Scientist: A helical tyrosine flanked by basic side chains marks this site on a putative restriction endonuclease domain-containing protein from Anoxybacillus thermarum. The binder is a nanobody, and numbering runs sequentially along each chain.

The target is: MAPPPTPKHQQVVMLLSAEFVAHLRGKTCRVFVSPIDVCFSNDEWVQLDIVIVCDSNKISDDRIIGPPDIIVEVLSPSTAKKDRLIKYRRYEQAGVHEYWIVDPVHEYVEVHVLTDGVYQLLWYVF

The starting nanobody is: DVQLQESGGGLVQAGGSLRLSCAASGSVLDFLLMGWWRQAPGKEREFVARIFIDGETELADSVKGRFTISIDSAENTLALQMNRLKPEDTAVYYCFAYDDGPYWGQGTQVTVSS

Predicted structure:
Amino acid sequence: MAPPPTPKHQQVVMLLSAEFVAHLRGKTCRVFVSPIDVCFSNDEWVQLDIVIVCDSNKISDDRIIGPPDIIVEVLSPSTAKKDRLIKYRRYEQAGVHEYWIVDPVHEYVEVHVLTDGVYQLLWYVF
Amino acid sequence: DVQLQESGGGLVQAGGSLRLSCAASGSVLDFLLMGWWRQAPGKEREFVARIFIDGETELADSVKGRFTISIDSAENTLALQMNRLKPEDTAVYYCFAYDDGPYWGQGTQVTVSS
């Protein structure tokens, strides 16, 4: 069982989610926060900090089916380097259009954007 | 803070070869991935090749069979061997390393004349 999120982690998730909700008001994309099951395949589900889904056909009564359009993950002290590489490659291969990595400790955001099957770092803010 | 320094660029005739090197201030074996991107005038920076910490490599379709990416642990460098160069390979080639964040070199010019 993963350790529970810290208050700082939860605060960052909440503030980012609020900005996404405000930005997407009146549009078809929907914002979801953990806990929610996101199923990349029949036998593979994960829970993610923030997901944005723009195809309503991916939203079922009890889960998200298929890769989200945007995944945002807020790093915690327990995040291992190997886990970051596995996730990076998984989301890239699954076709997740944007993968945001937010580090509240070092105060940066990475936005990886899928271009021709390969993530390219669009921008990086301290 | 990681510093990357490219070398090995230059002018070469079509069909020729060049080997680019990228020296890193940290250990090249510790990055989640390292790679090469390039940018031609008036175009966006595009992927060329990358090598992951587990040793897997990936190359852009446009360079498969012609380019090879490798790590020289003895020299602590990332290398890009470029064979059968074409004029469309002309670009500034940037070394890239990724771990706790992105690190870019300043780039080295490769010019392929017909």

Colleague: None of these binders has been made or assayed, so structures and outcomes alike are predictions. Each step is compared with the reference, the best design so far.

Scientist: The binder's Asp54, in CDR2, forms a salt bridge with target Arg89. If the reference acquires D54N, which way does binding move?

Colleague: Probably nowhere; the prediction stays flat, so the reference stands. Asn54 has no lasting target contact, but binder Glu58 now pairs with Arg89. That may compensate, even though binder Arg50 also brings its positive charge near Arg89.

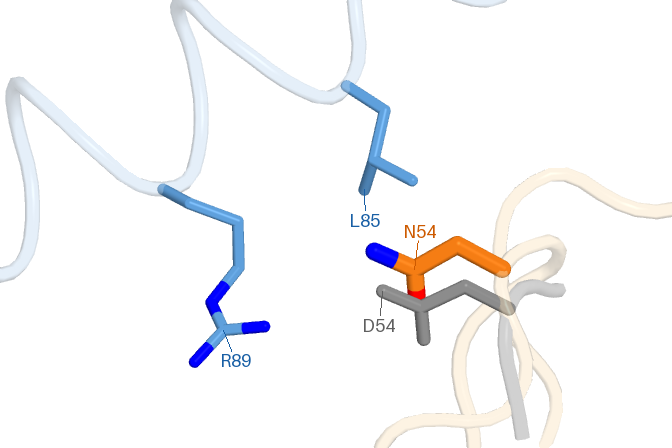
D54N is shown with the old side chain in gray, the new one in orange, and target Leu85 and Arg89 in blue. These views use one predicted model apiece and draw its polar contacts as dashes; the text goes by what most predictions agree on, which may be fewer bonds.

Scientist: Pro102 in CDR3 rests against target Leu121. Is binding increased, decreased or unchanged with P102S?

Colleague: Unchanged, as modelled, and the edit is not kept. Serine still touches Leu121, and binder Tyr98 gains contact with target Tyr88. The proline ring appears dispensable.

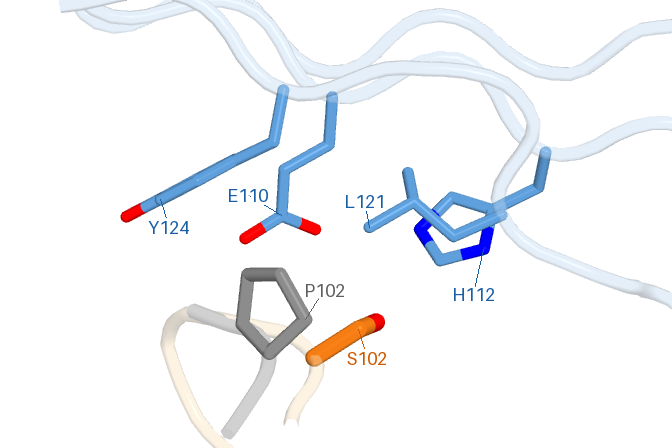
P102S is shown with target Glu110, His112, Leu121 and Tyr124.

Scientist: Glu56 in CDR2 makes a salt bridge to target Arg89. Does E56Y weaken or strengthen the association?

Colleague: It is predicted to do neither, so glutamate stays. Tyrosine lies against Arg89, while binder Phe52 and Asp54 gain contact with target Tyr88 and Leu85, respectively. Added packing may offset the lost charge pair.

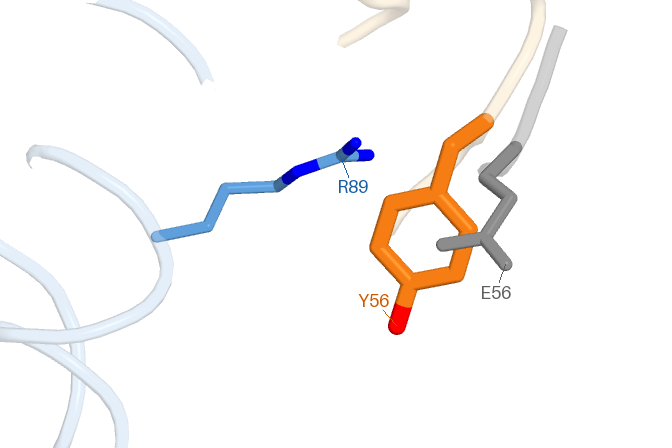
E56Y appears beside target Arg89.

Scientist: Back to binder Pro102, against target Leu121. Should I expect P102L to leave binding intact, or change it?

Colleague: Expect a change for the worse, so proline stays. The variant has no reliable bound arrangement from which to read contacts. Since serine is tolerated, leucine's bulk is a likelier cause than loss of the ring.

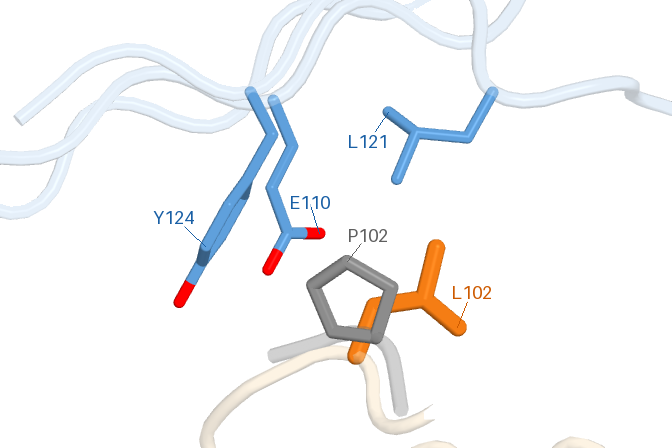
P102L is shown with target Glu110, Leu121 and Tyr124.

Scientist: Asp30 in CDR1 has a backbone hydrogen bond with target Lys81. Would D30Q hurt the binder's grip?

Colleague: No, predicted binding holds steady, and the reference stands. Gln30 keeps that bond, which plausibly depends little on the side chain.

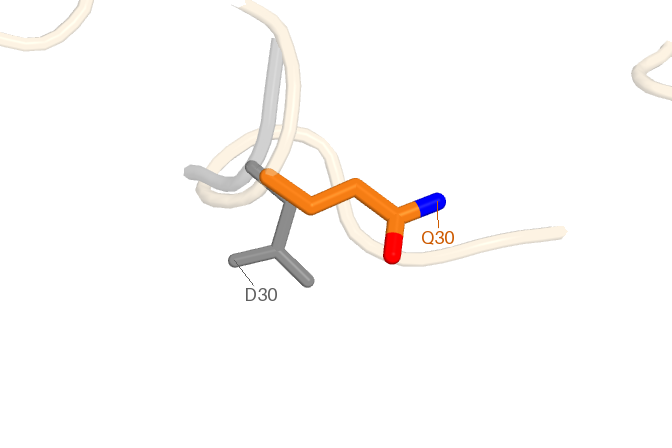
D30Q is shown with no target residue close enough to draw.

Scientist: Leu33 in CDR1 leans on target Tyr88. Suppose the reference takes on L33K: where does binding go?

Colleague: Downward, by the prediction, and the edit is dropped. The complex cannot be placed with confidence. Lysine probably brings a charge where the tyrosine ring favors a nonpolar partner.

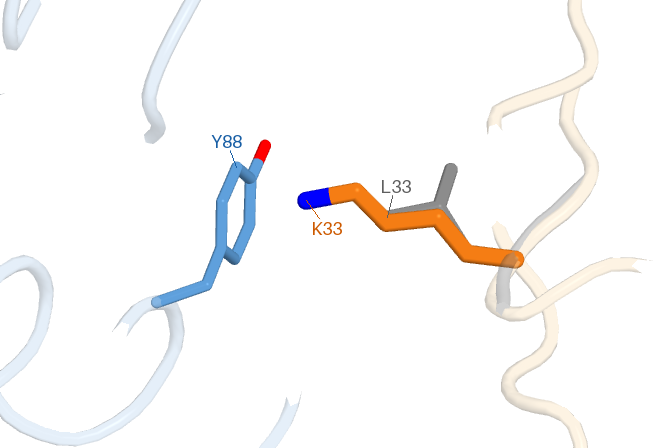
L33K, laid onto the earlier design's pose, is shown with target Tyr88.

Scientist: Leu32 in CDR1 touches target Lys81. How would you classify the effect of L32I?

Colleague: Computed binding is about unchanged, so leucine stays. Isoleucine contacts target Lys81, Arg84 and Leu85, and binder Asp54 also meets Leu85. An equally sized hydrophobic residue seems to serve, though its wider contacts bring no clear benefit.

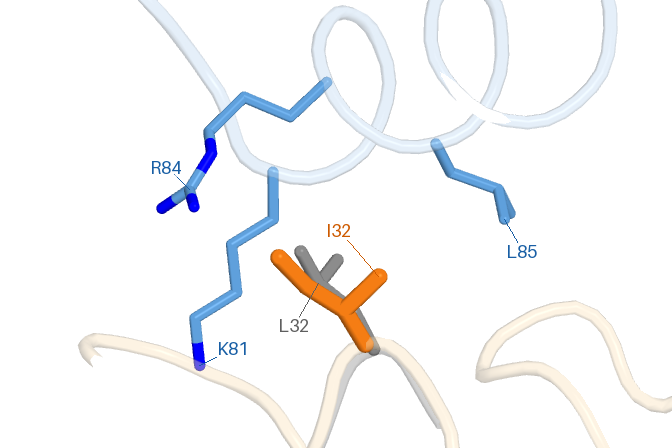
L32I appears with target Lys81, Arg84 and Leu85.

Scientist: Take binder Asp30 again, with its backbone bond to target Lys81. Does D30N strengthen or weaken the association?

Colleague: Neither, as predicted, and it is not adopted. Asparagine preserves the bond just as glutamine does, suggesting that the negative charge here contributes little.

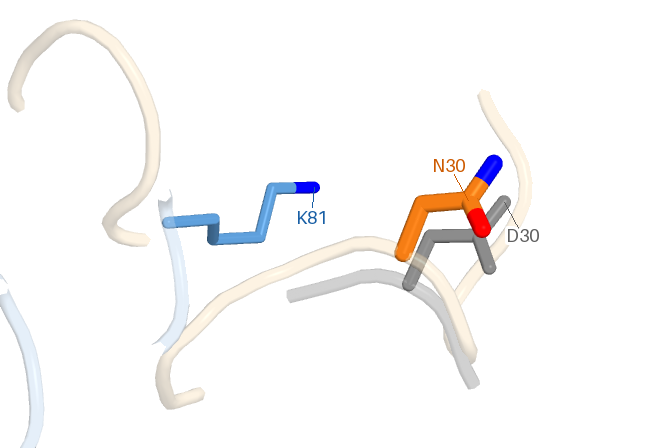
D30N appears beside target Lys81.

Scientist: And binder Leu32, against target Lys81: does L32V leave binding intact or alter it?

Colleague: It alters predicted binding for the worse and is set aside. No dependable pose emerges. Valine branches like the tolerated isoleucine but has one carbon fewer, so insufficient reach is a reasonable guess.

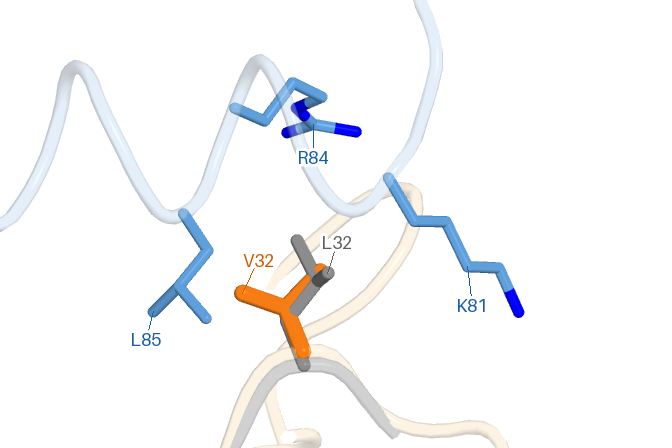
L32V is shown with target Lys81, Arg84 and Leu85.

Scientist: Binder Leu33 sits against target Tyr88. Would L33F hurt the grip?

Colleague: No, it is predicted to improve it, and this becomes the reference. Phe33 keeps the Tyr88 contact, and binder Trp37 gains a hydrogen bond to target Gln120. A broad, uncharged ring probably suits the tyrosine better than leucine does, which also fits the setback with lysine.

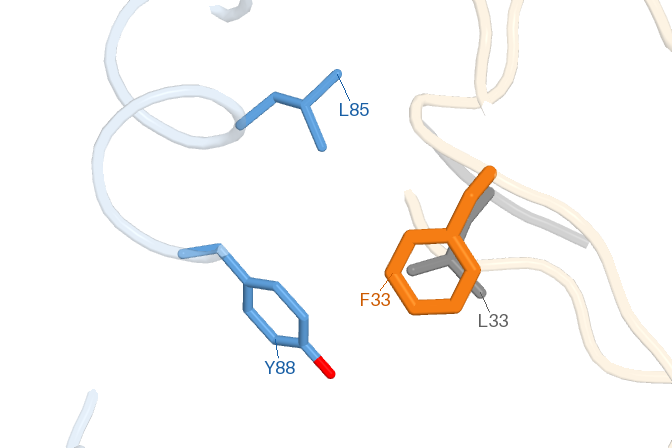
L33F is shown with target Leu85 and Tyr88.

Scientist: Asp100 in CDR3 makes a backbone hydrogen bond with target Tyr108. If the reference acquires D100W, which direction does binding take?

Colleague: Upward in the prediction, so the reference is now L33F+D100W. Tryptophan nestles against target Leu75, Arg84 and Tyr108, with a backbone hydrogen bond to target Tyr124. Binder Asp99 gains a salt bridge to Arg84, binder Gly101 a backbone bond to target Glu110, and binder Asp54 contact with target Leu85. The hydrogen bonds from binder Trp37 to target Gln120 and from binder Tyr98 to Arg84 disappear. The large ring likely covers surface that aspartate cannot, and the neighboring changes may help too.

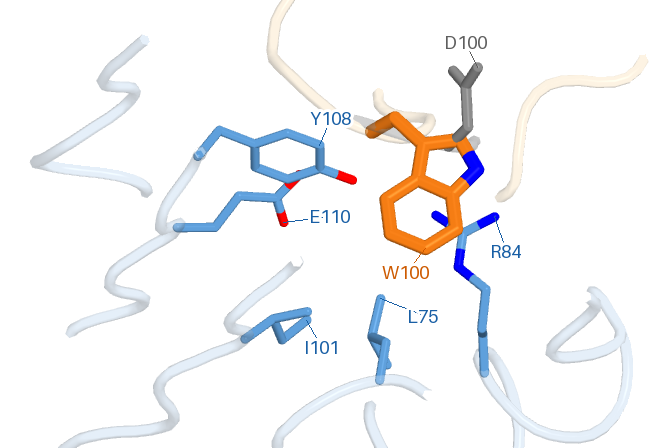
D100W is shown with target Leu75, Arg84, Ile101, Tyr108 and Glu110.

Scientist: With binder Trp100 against target Leu75, Arg84 and Tyr108, is binding increased, decreased or unchanged by W100S?

Colleague: Greatly decreased, as computed, so tryptophan stays. Serine offers only a backbone bond to Tyr108. Binder Tyr98 regains its bond to Arg84, but binder Asp99 loses its bridge there, and binder Asp54 leaves target Leu85. Serine is presumably too small to replace the ring's packing.

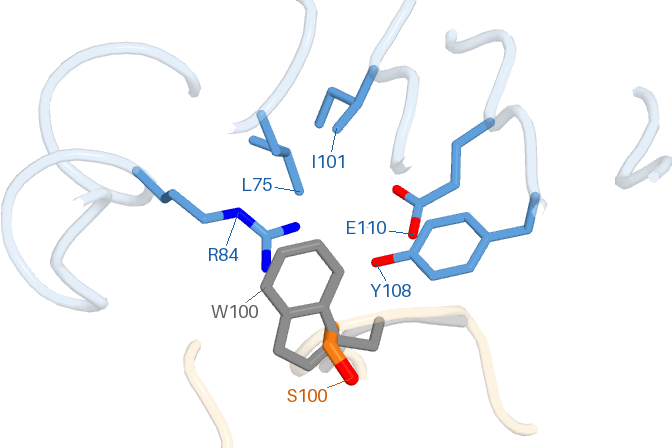
W100S appears with target Leu75, Arg84, Ile101, Tyr108 and Glu110.

Scientist: Binder Leu32 now touches target Lys81 and Leu85. Does L32G weaken or strengthen the association?

Colleague: It sharply weakens the predicted association and is discarded. The binder's placement becomes uncertain. Glycine removes the side chain and may loosen the loop; together with isoleucine and valine, it suggests a need for leucine-sized hydrophobic bulk.

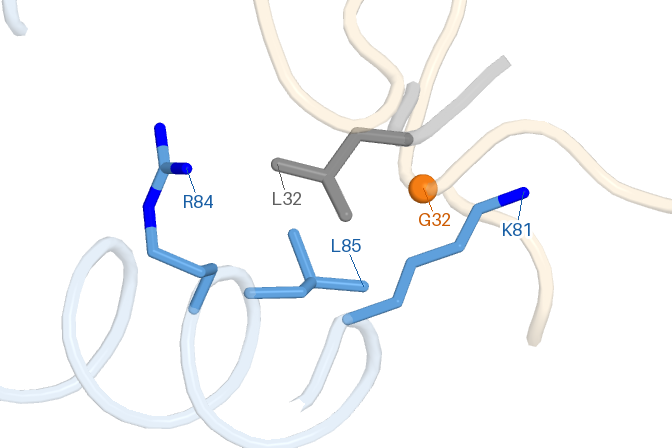
L32G is shown with target Lys81, Arg84 and Leu85.

Scientist: Gly101 in CDR3 bonds through its backbone to target Glu110. Should I expect G101F to preserve binding or change it?

Colleague: Expect a large change for the worse; glycine stays. There is no trustworthy pose to inspect, but a ring might crowd the interface, or the loop may need backbone angles that favor glycine.

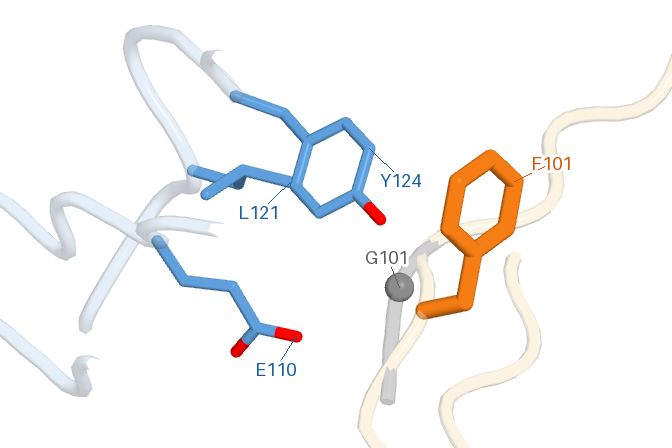
G101F is shown with target Glu110, Leu121 and Tyr124.

Scientist: Would G101D, at that same binder glycine bonded to target Glu110, hurt the grip?

Colleague: Yes, modelled binding is far weaker, and the reference stands. Again the bound arrangement is unresolved. Aspartate could repel Glu110, but losses with such different side chains point more toward tight space or backbone shape.

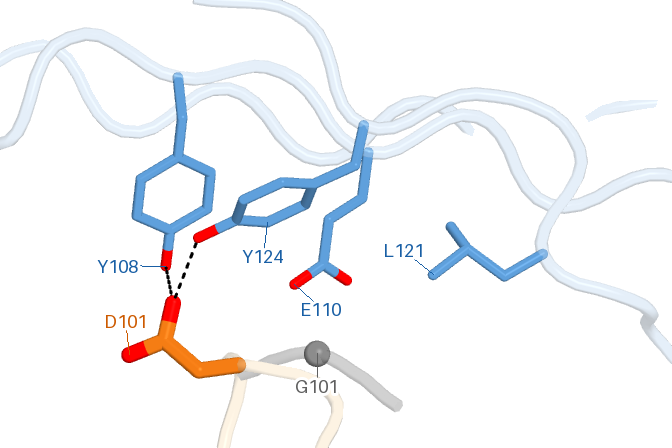
G101D appears with target Tyr108, Glu110, Leu121 and Tyr124.

Scientist: Glu58 in CDR2 now pairs with target Arg89 while lying near the like charge of target Glu92. With E58T, which way would binding move?

Colleague: Upward, the prediction says, and E58T joins the reference. Threonine only grazes target Val118, so new packing hardly explains it. Relief of repulsion from Glu92 may outweigh the lost salt bridge, especially as binder Asp54 and Glu56 still pair with Arg89.

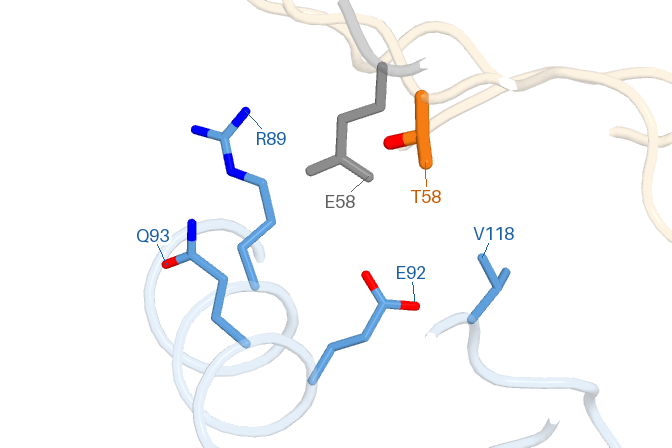
E58T is shown with target Arg89, Glu92, Gln93 and Val118.

Scientist: Binder Trp100 now contacts target Leu75, Arg84, Ile101 and Tyr108, with a backbone bond to Tyr108. How do you classify W100D?

Colleague: Predicted binding is decreased, so tryptophan remains. Aspartate merely brushes target Arg84, Tyr108 and Glu110, although binder Asp99 gains a backbone bond to Arg84. As with serine, lost packing is the likely cost.

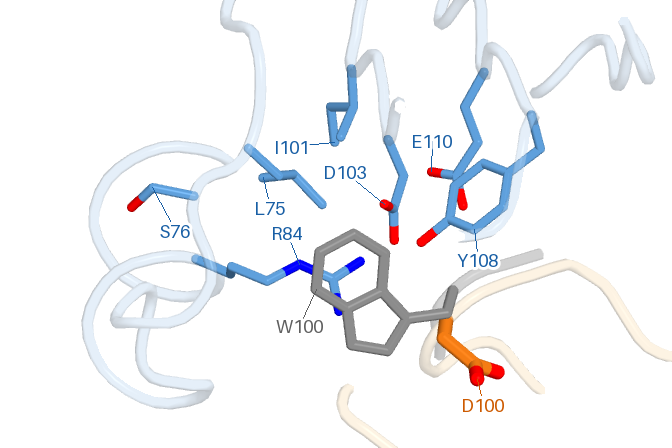
W100D is shown with target Leu75, Ser76, Arg84, Ile101, Asp103, Tyr108 and Glu110.

Scientist: Asp99 in CDR3 forms salt bridges with target Lys81 and Arg84. Does D99A strengthen or weaken the association?

Colleague: It weakens it greatly in the prediction and is not kept. Alanine has just a backbone bond to Arg84. Binder Leu32 and Tyr98 gain contacts with Arg84, while binder Leu32 and Asp54 lose theirs with target Leu85. These shifts apparently cannot replace a negative charge beside the basic side chains.

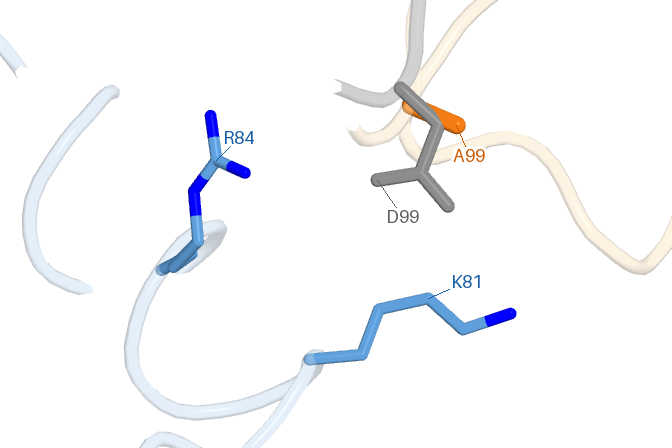
D99A appears with target Lys81 and Arg84.

Scientist: Which design comes out best overall?

Colleague: L33F+E58T+D100W, which has a confidently modelled interface and is predicted to bind far better than the start.

Its sequence is: DVQLQESGGGLVQAGGSLRLSCAASGSVLDFLFMGWWRQAPGKEREFVARIFIDGETTLADSVKGRFTISIDSAENTLALQMNRLKPEDTAVYYCFAYDWGPYWGQGTQVTVSS

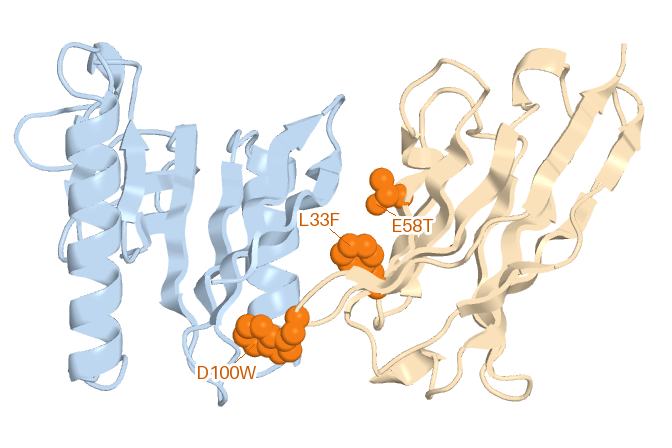
The whole final complex shows the target in pale blue and the binder in pale orange, with side chains that differ from the start as orange spheres.

Scientist: So what does this target want from a binder?

Colleague: The predictions favor aromatic packing supported by well-placed charges. In CDR3, that means tryptophan at 100 against target Leu75, Arg84, Ile101 and Tyr108, aspartate at 99 for target Lys81 and Arg84, and glycine at 101 beside target Glu110. In CDR1, they favor phenylalanine at 33 against target Tyr88, and leucine or isoleucine at 32. In CDR2, neutral threonine at 58 is preferred to an acid near target Glu92.

Binder positions 30, 54 and 56 tolerate the individual edits tried. Binder Phe47, Arg50, Phe52 and Tyr98 also line the interface, but no step probes them. The predictions argue against shrinking binder residues 32 or 100, removing the acid at 99, adding a side chain at 101, or placing lysine at 33 or leucine at 102.